# A nanobody against a Bacillales cobalamin biosynthesis protein

The target was a cobalamin biosynthesis protein from Bacillales, or possibly one domain of it: MNLEGFSKHLLICNGATCTRNGAEEVTETIREEVKKLELQNEIHTTKTLCNGQCKHGPIVVLYPHGTWYKKMNKEKSEELIRQLKEERSVNLDSELYYHDCKTFKNHESER

The starting nanobody, numbered sequentially along its chain like the target: QVQLQESGGGLVQAGGSLRLSCAASGTISSILQAGWYRQAPGKEREFVATIFINGLTNYADSVKGRFTISRDNAKNTVYLQMNSLKPEDTAVYYCAVILLYDGDENYWGQGTQVTVSS

Modelled complex:
Amino acid sequence: MNLEGFSKHLLICNGATCTRNGAEEVTETIREEVKKLELQNEIHTTKTLCNGQCKHGPIVVLYPHGTWYKKMNKEKSEELIRQLKEERSVNLDSELYYHDCKTFKNHESER
Amino acid sequence: QVQLQESGGGLVQAGGSLRLSCAASGTISSILQAGWYRQAPGKEREFVATIFINGLTNYADSVKGRFTISRDNAKNTVYLQMNSLKPEDTAVYYCAVILLYDGDENYWGQGTQVTVSS
Repeated sequence: MNLEGFSKHLLICNGATCTRNGAEEVTETIREEVKKLELQNEIHTTKTLCNGQCKHGPIVVLYPHGTWYKKMNKEKSEELIRQLKEERSVNLDSELYYHDCKTFKNHESER
Repeated sequence: QVQLQESGGGLVQAGGSLRLSCAASGTISSILQAGWYRQAPGKEREFVATIFINGLTNYADSVKGRFTISRDNAKNTVYLQMNSLKPEDTAVYYCAVILLYDGDENYWGQGTQVTVSS
């Protein structure tokens, strides 16, 4: 497999902690939804190693956008792919980090 | 078919530095993600640092500011610069990689011992 022609790449953490928190179901759901919505030539998916955020897992990272999504589950995975089909912005209320066109920023602010 | 060769471990005094290297060889595509993980005797393996193909990095809180992960794409080599070493950093350090064109396969090195004496 290669990335030529894809517009988006989803990195789906399958480190030990993310797996204990359901990352296999997240991976399956994302891949099934990509297929159902006929996005197989636009969205590539790869299972990845632990990235240091697994306590907030399951973690999914969206490229090239650069957003990190925390606490992913089946419903959020389905919604992620549906929103990516729309091509503008994704808002899952699960963002851990986002990219502001210069650097990554933390979404942790409660104020 | 990918082989990882770790080097650079050894014995060092507290406060010292070591640089670990992880060279990938074999049928090679670009490294999508590389990471360093460590395991002290009697403990679970823990995350140390990771670097992605776009240069994004992350570190365990216990090593932030002291350790730096980097990569040399021309050599297919990943580095871990370890400064201000503490006895608590004593462990076997493992490199692991995921290649861009190799599906969901991951590859692990055999590990290199780092021992920090007080």

Every structure and every effect on binding described here came from computational prediction, and none was measured.

## Where CDR1 and CDR2 met the target's sheet

The first variant made the mutation Leu56→Gln in the binder's CDR2, and the predicted effect was positive. Leucine had rested against the target's Trp68 and Phe104. Glutamine kept those contacts and added hydrogen bonds to the target's Tyr63 and Trp68. Tyrosine and tryptophan each carry a polar group on an otherwise greasy ring system, which probably explains why an amide-tipped side chain suited them. This variant became the incumbent, the best design so far and the basis for further mutations.

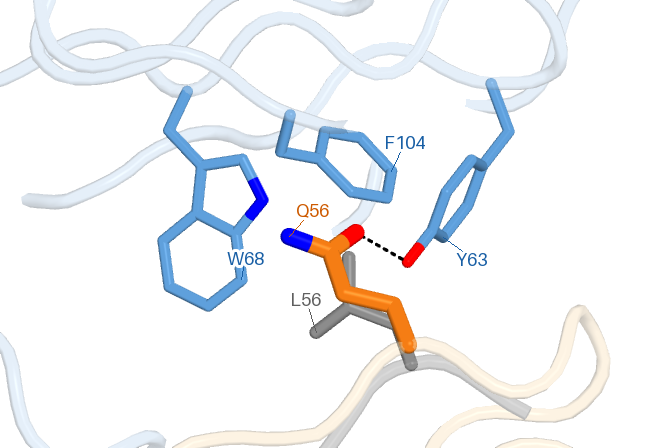
Leu56→Gln beside the target's Tyr63, Trp68 and Phe104, with the old side chain in gray, the new one in orange and target residues in blue. Only one of the repeated predictions is pictured each time, with dashes for its possible hydrogen bonds; only those that persist from model to model count as bonds in the text.

Leu32→Tyr in CDR1, together with Leu100→Tyr in CDR3, gave a far poorer predicted binder. Leu32 had sat against the target's strand residues His9, Leu11 and Thr46, and Leu100 against its Leu3. With both tyrosines present, the nanobody could not be placed reliably on the target. Either ring may have been too bulky, but the pair could not be separated.

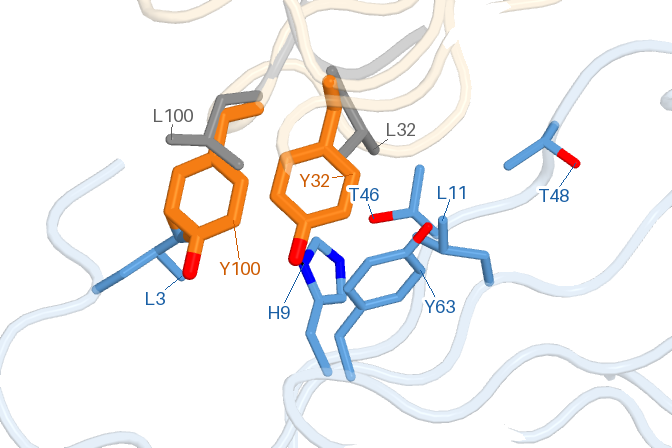
Leu32→Tyr and Leu100→Tyr, with the target's Leu3, His9, Leu11 and Thr46.

With Gln56→Gly in CDR2 and Gly103→Glu in CDR3, predicted binding was much weaker. No dependable binding geometry emerged. Glycine removed the side chain that had engaged the target's Tyr63, Trp68 and Phe104, while glutamate added bulk and charge where the binder had only grazed the target's Thr46. Either could have caused the loss.

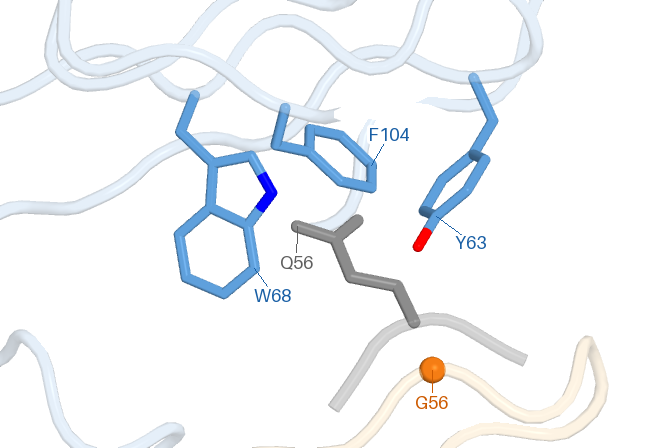
Gln56→Gly, with the target's Tyr63, Trp68 and Phe104.

A variant combining Leu32→Val in CDR1 with Phe52→Leu in CDR2 scored above the incumbent in predicted binding. Valine retained the contacts with the target's His9, Leu11 and Thr46. Leucine at 52 still met the target's Leu11, Tyr63 and Trp68, though it no longer reached Asn51. The binder's Gln56 gained a hydrogen bond to the backbone of the target's Gly66, while in CDR3 Ile98 left the target's Thr48 and Asp104 lost its hydrogen bond to the Lys47 backbone. The two smaller side chains may have let the loops settle more snugly against the sheet. Both were carried forward.

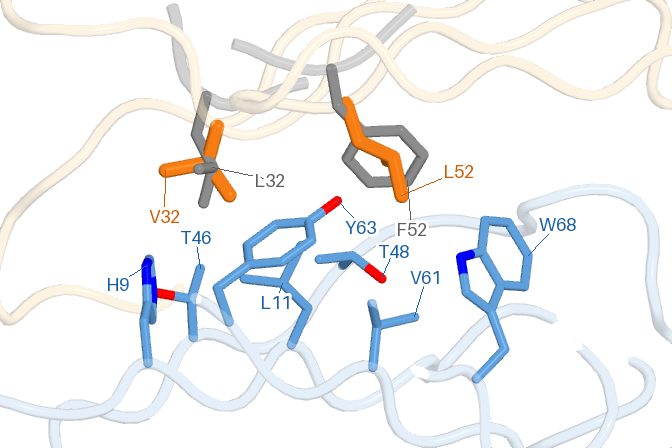
Phe52→Leu and Leu32→Val, with the target's His9, Leu11, Thr46, Tyr63 and Trp68.

Gln56→Lys lowered the predicted affinity. Lysine still lay against the target's Trp68, but the hydrogen bonds to Tyr63, Trp68 and the Gly66 backbone disappeared, and the binder's Leu52 lost touch with Tyr63. A glutamine amide can both donate and accept hydrogen bonds, whereas lysine's charged tip can only donate. The site seemed to need that amide, so Gln56 stayed.

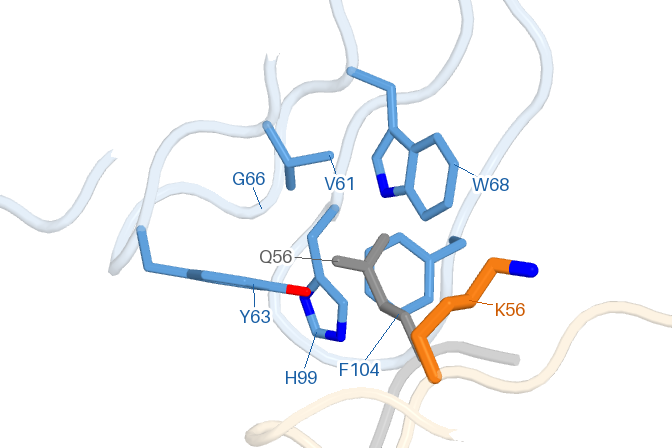
Gln56→Lys, with the target's Tyr63, Gly66, Trp68 and Phe104.

## CDR2 and the neighboring loops

The predicted effect of Asn58→Arg in CDR2 plus Leu100→Ala in CDR3 was strongly negative. Asn58 had hydrogen-bonded to the backbone of the target's Asn51, and Leu100 had leaned on Asn2 and Leu3 at the target's N terminus. The variant had no trustworthy docked arrangement. Arginine may have been too long for a close backbone contact, or alanine too short to reach the terminus.

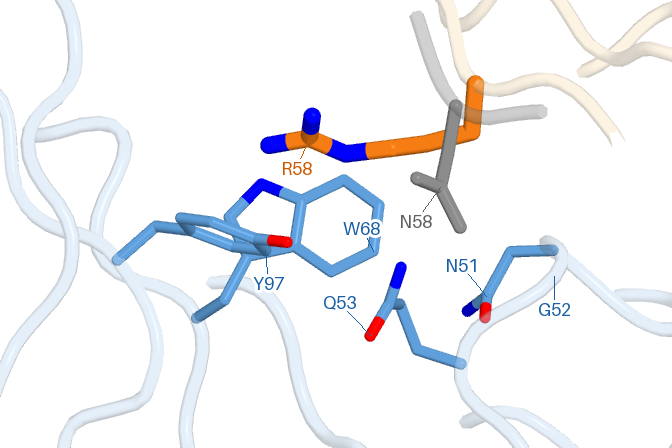
Asn58→Arg, with the target's Asn51, Gly52 and Gln53.

Thr50→Ala and Ile53→Leu, both in CDR2, made a poorer predicted binder. Alanine kept threonine's contact with the target's Asn51, but Leu53 gave up isoleucine's contact with Tyr63 and merely brushed His9. The binder's Gln33 and Ile98 both picked up the target's Thr48, while Gln33 stopped lying against Leu49. Losing the Tyr63 contact was a plausible cost, although neither mutation was tested alone.

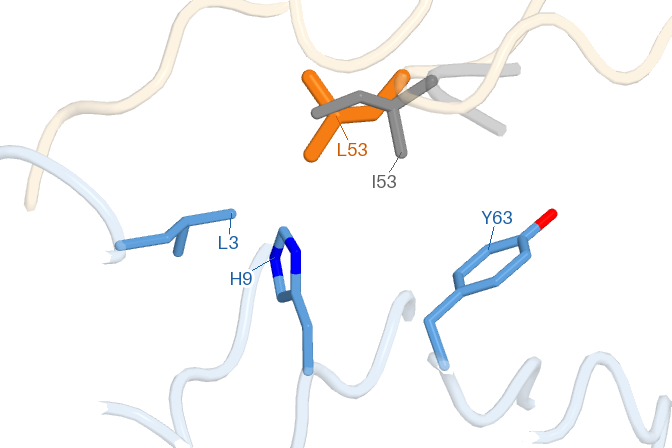
Ile53→Leu, with the target's His9 and Tyr63.

When Val32→Phe in CDR1 was paired with Thr57→Val in CDR2, predicted affinity was far lower. Phenylalanine kept valine's target partners and also reached Met1, while position 57 lost its faint contact with the target's His107. Meanwhile the binder's Leu52 came away from the target's Tyr63 and Trp68, and Gln56 lost its bond to the Gly66 backbone. A large ring at 32 may have levered CDR2 away, in which case the extra contact was a poor trade.

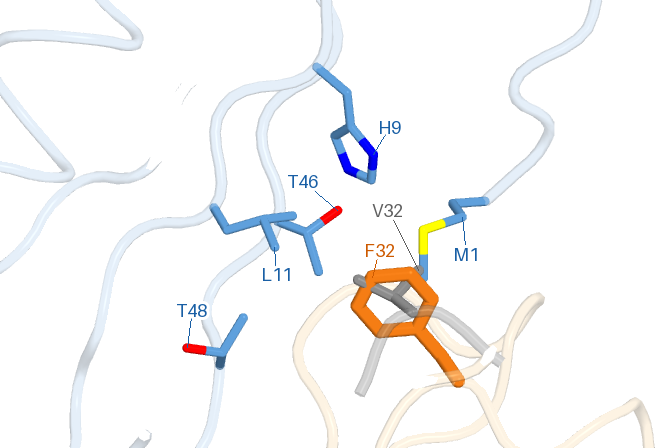
Val32→Phe, with the target's Met1, His9, Leu11 and Thr46.

Leu52→Ile, alone in CDR2, weakened predicted binding. Of leucine's target partners, Leu11, Tyr63 and Trp68, isoleucine kept only Trp68, and the binder's Gln56 again lost its bond to the Gly66 backbone. The two side chains are isomers, but isoleucine branches closer to the main chain. Shape therefore appeared to matter here as well as hydrophobicity, and Leu52 was retained.

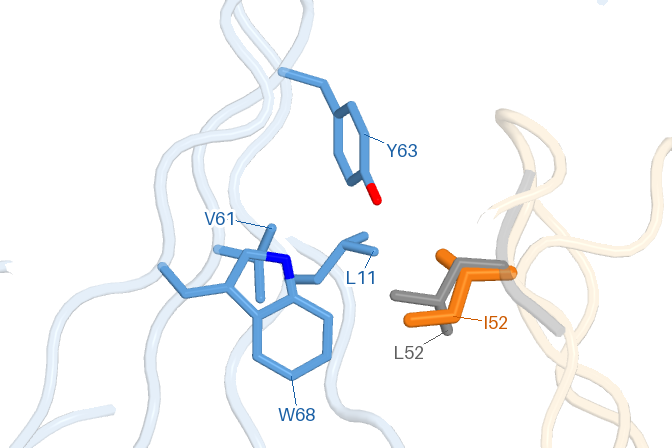
Leu52→Ile, with the target's Leu11, Tyr63 and Trp68.

## The CDR3 edge

Tyr101→Asn and Asp104→Glu in CDR3 left predicted affinity essentially unchanged. Tyrosine had only skimmed the target's Met1 and His44, and asparagine skimmed Met1 alone. Glutamate preserved both the salt bridge to the target's helix residue Arg31 and the contact with Lys47, suggesting that either acid could serve. The binder's Leu100 gained a contact with the target's His44, to no net benefit, and the incumbent stood.

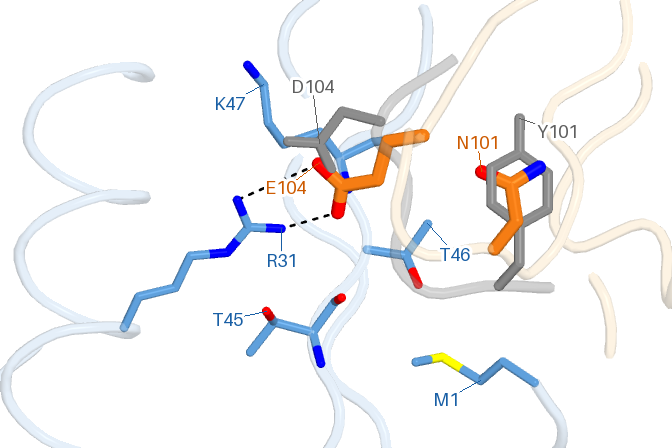
Asp104→Glu and Tyr101→Asn, with the target's Met1, Arg31 and Lys47.

## The target's Leu11 patch and Leu49 loop

Val32→Leu in CDR1 with Thr57→Ser in CDR2 scored below the incumbent in predicted binding. Leucine touched the same target residues as valine, and serine made no lasting contact where threonine had brushed the target's His107. The binder's Ile98 and Asp104 recovered their earlier contacts with the target's Thr48 and Lys47 backbone, but Leu52 lost the target's Leu11. Since positions 32 and 52 shared that partner, the longer side chain at 32 may have crowded its neighbor, though a cost from the serine could not be excluded.

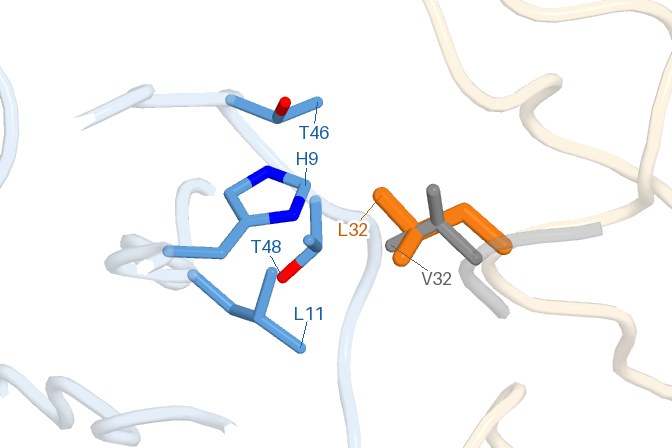
Val32→Leu, with the target's His9, Leu11 and Thr46.

Gln33→Ala in CDR1 had a large negative predicted effect. Glutamine had hydrogen-bonded to the backbone of the target's Leu49 and Cys50 while lying against Leu49. Alanine's methyl group could not supply those bonds, and the complex no longer had a credible placement. Because this mutation came alone, it pointed to Gln33 as an anchor.

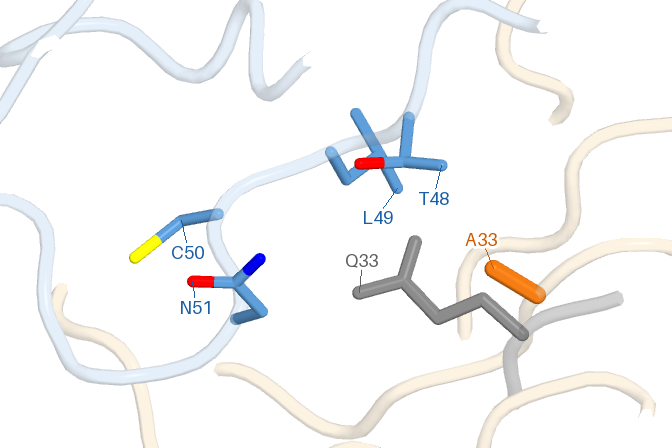
Gln33→Ala, with the target's Leu49 and Cys50.

Predicted binding was also far weaker with Leu52→Ala in CDR2 and Leu100→Phe in CDR3. The leucines had covered the target's Leu11, Tyr63 and Trp68 at one site and Asn2 and Leu3 at the other, and the variant could not be docked with any certainty. Alanine may have left a cavity, or phenylalanine may have crowded the target's N terminus.

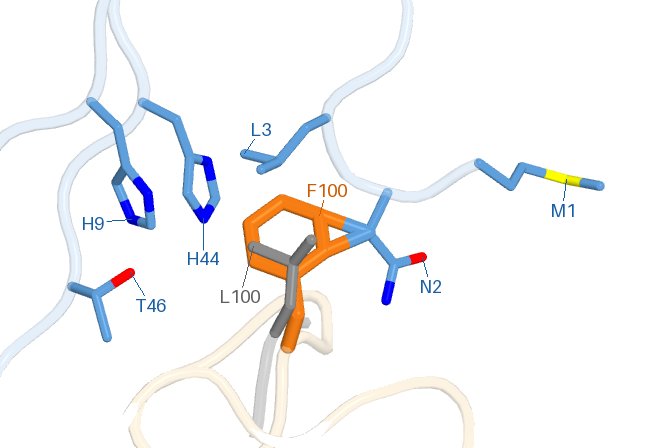
Leu100→Phe, with the target's Met1, Asn2 and Leu3.

Gln33→Phe in CDR1 produced a much poorer predicted binder. The ring lay against the target's Thr48 and Leu49 but could not replace the backbone hydrogen bonds. Although the binder's Ile98 gained the target's Thr48, Val32 lost Leu11 and Thr46, and Thr50 lost Asn51. With both a small and a large nonpolar replacement faring badly, glutamine's hydrogen bonding seemed to be what this loop required.

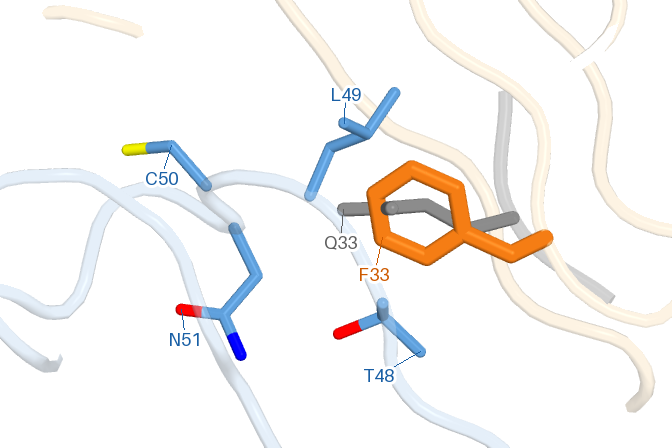
Gln33→Phe, with the target's Thr48, Leu49 and Cys50.

## The rim of the interface

Thr57→Val in CDR2, this time alone, was neutral for predicted binding. Only the faint contact with the target's His107 vanished, and the incumbent was kept. This suggested that Val32→Phe had caused the large loss when the two mutations were combined.

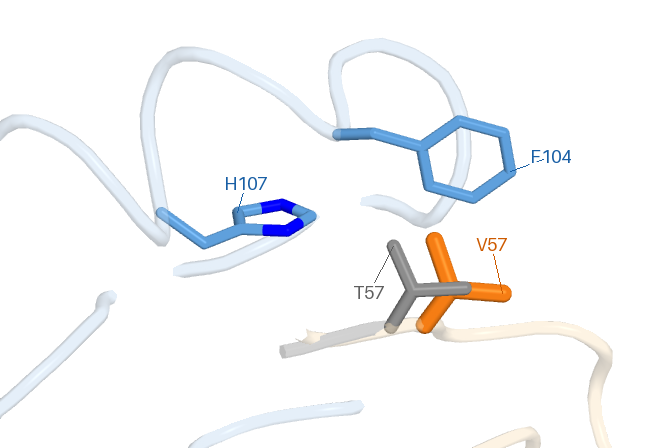
Thr57→Val, with the target's Phe104 and His107.

Asn54→Ser in CDR2 and Tyr101→Met in CDR3 raised the predicted affinity. Serine, like asparagine, touched and hydrogen-bonded to the target's Tyr63, and methionine, like tyrosine, only grazed Met1 and His44. The contacts did not explain the gain, and neither mutation could be credited separately. Both were kept.

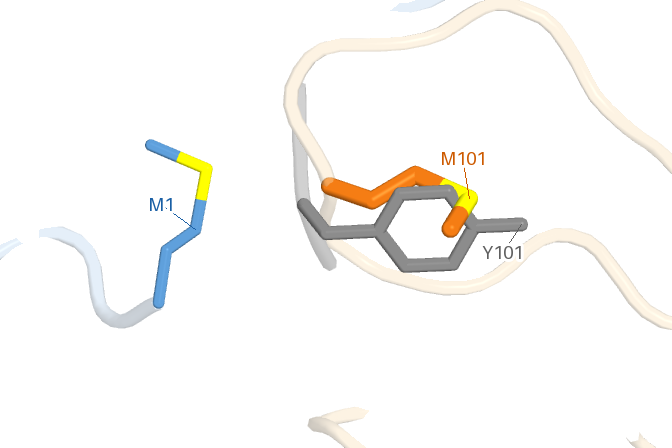
Tyr101→Met, with the target's Met1.

## The whole interface

The best design carried Leu32→Val, Phe52→Leu, Asn54→Ser, Leu56→Gln and Tyr101→Met. It was a far better predicted binder than the start, although its modelled interface was only moderately certain.

Its sequence was: QVQLQESGGGLVQAGGSLRLSCAASGTISSIVQAGWYRQAPGKEREFVATILISGQTNYADSVKGRFTISRDNAKNTVYLQMNSLKPEDTAVYYCAVILLMDGDENYWGQGTQVTVSS

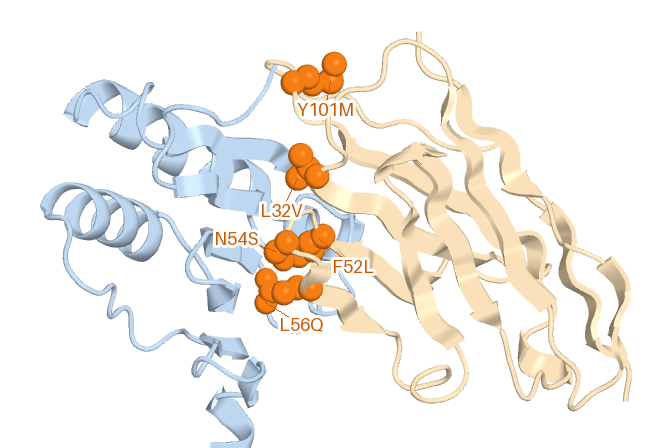
The final complex, with the target in pale blue, the binder in pale orange and the side chains that differ from the start as orange spheres.

The predictions favored a binder that gripped the backbone of the target's Leu49–Asn51 loop. Gln33 was the clearest requirement, joined by hydrogen bonds from the binder's Tyr37 and Asn58. The binder's Phe47, Thr50, Ile98, Asn106 and Trp108 lined the same loop, though most of these were never varied.

On the target's sheet, the predictions favored modest aliphatic side chains: valine at 32 against His9, Leu11 and Thr46, and leucine at 52 against Leu11, Tyr63 and Trp68. Around those aromatics they favored glutamine at 56, with isoleucine at 53 and a small hydrogen-bonding residue at 54 beside Tyr63. Either acid at 104 paired with the target's Arg31, while positions 57 and 101 appeared tolerant.

The changes to avoid, by these predictions, were nonpolar replacements at 33, aromatic rings at 32, isoleucine at 52 and lysine at 56. Leu100 was also safest left against the target's N terminus, since every replacement came with a large predicted loss, albeit always alongside another mutation.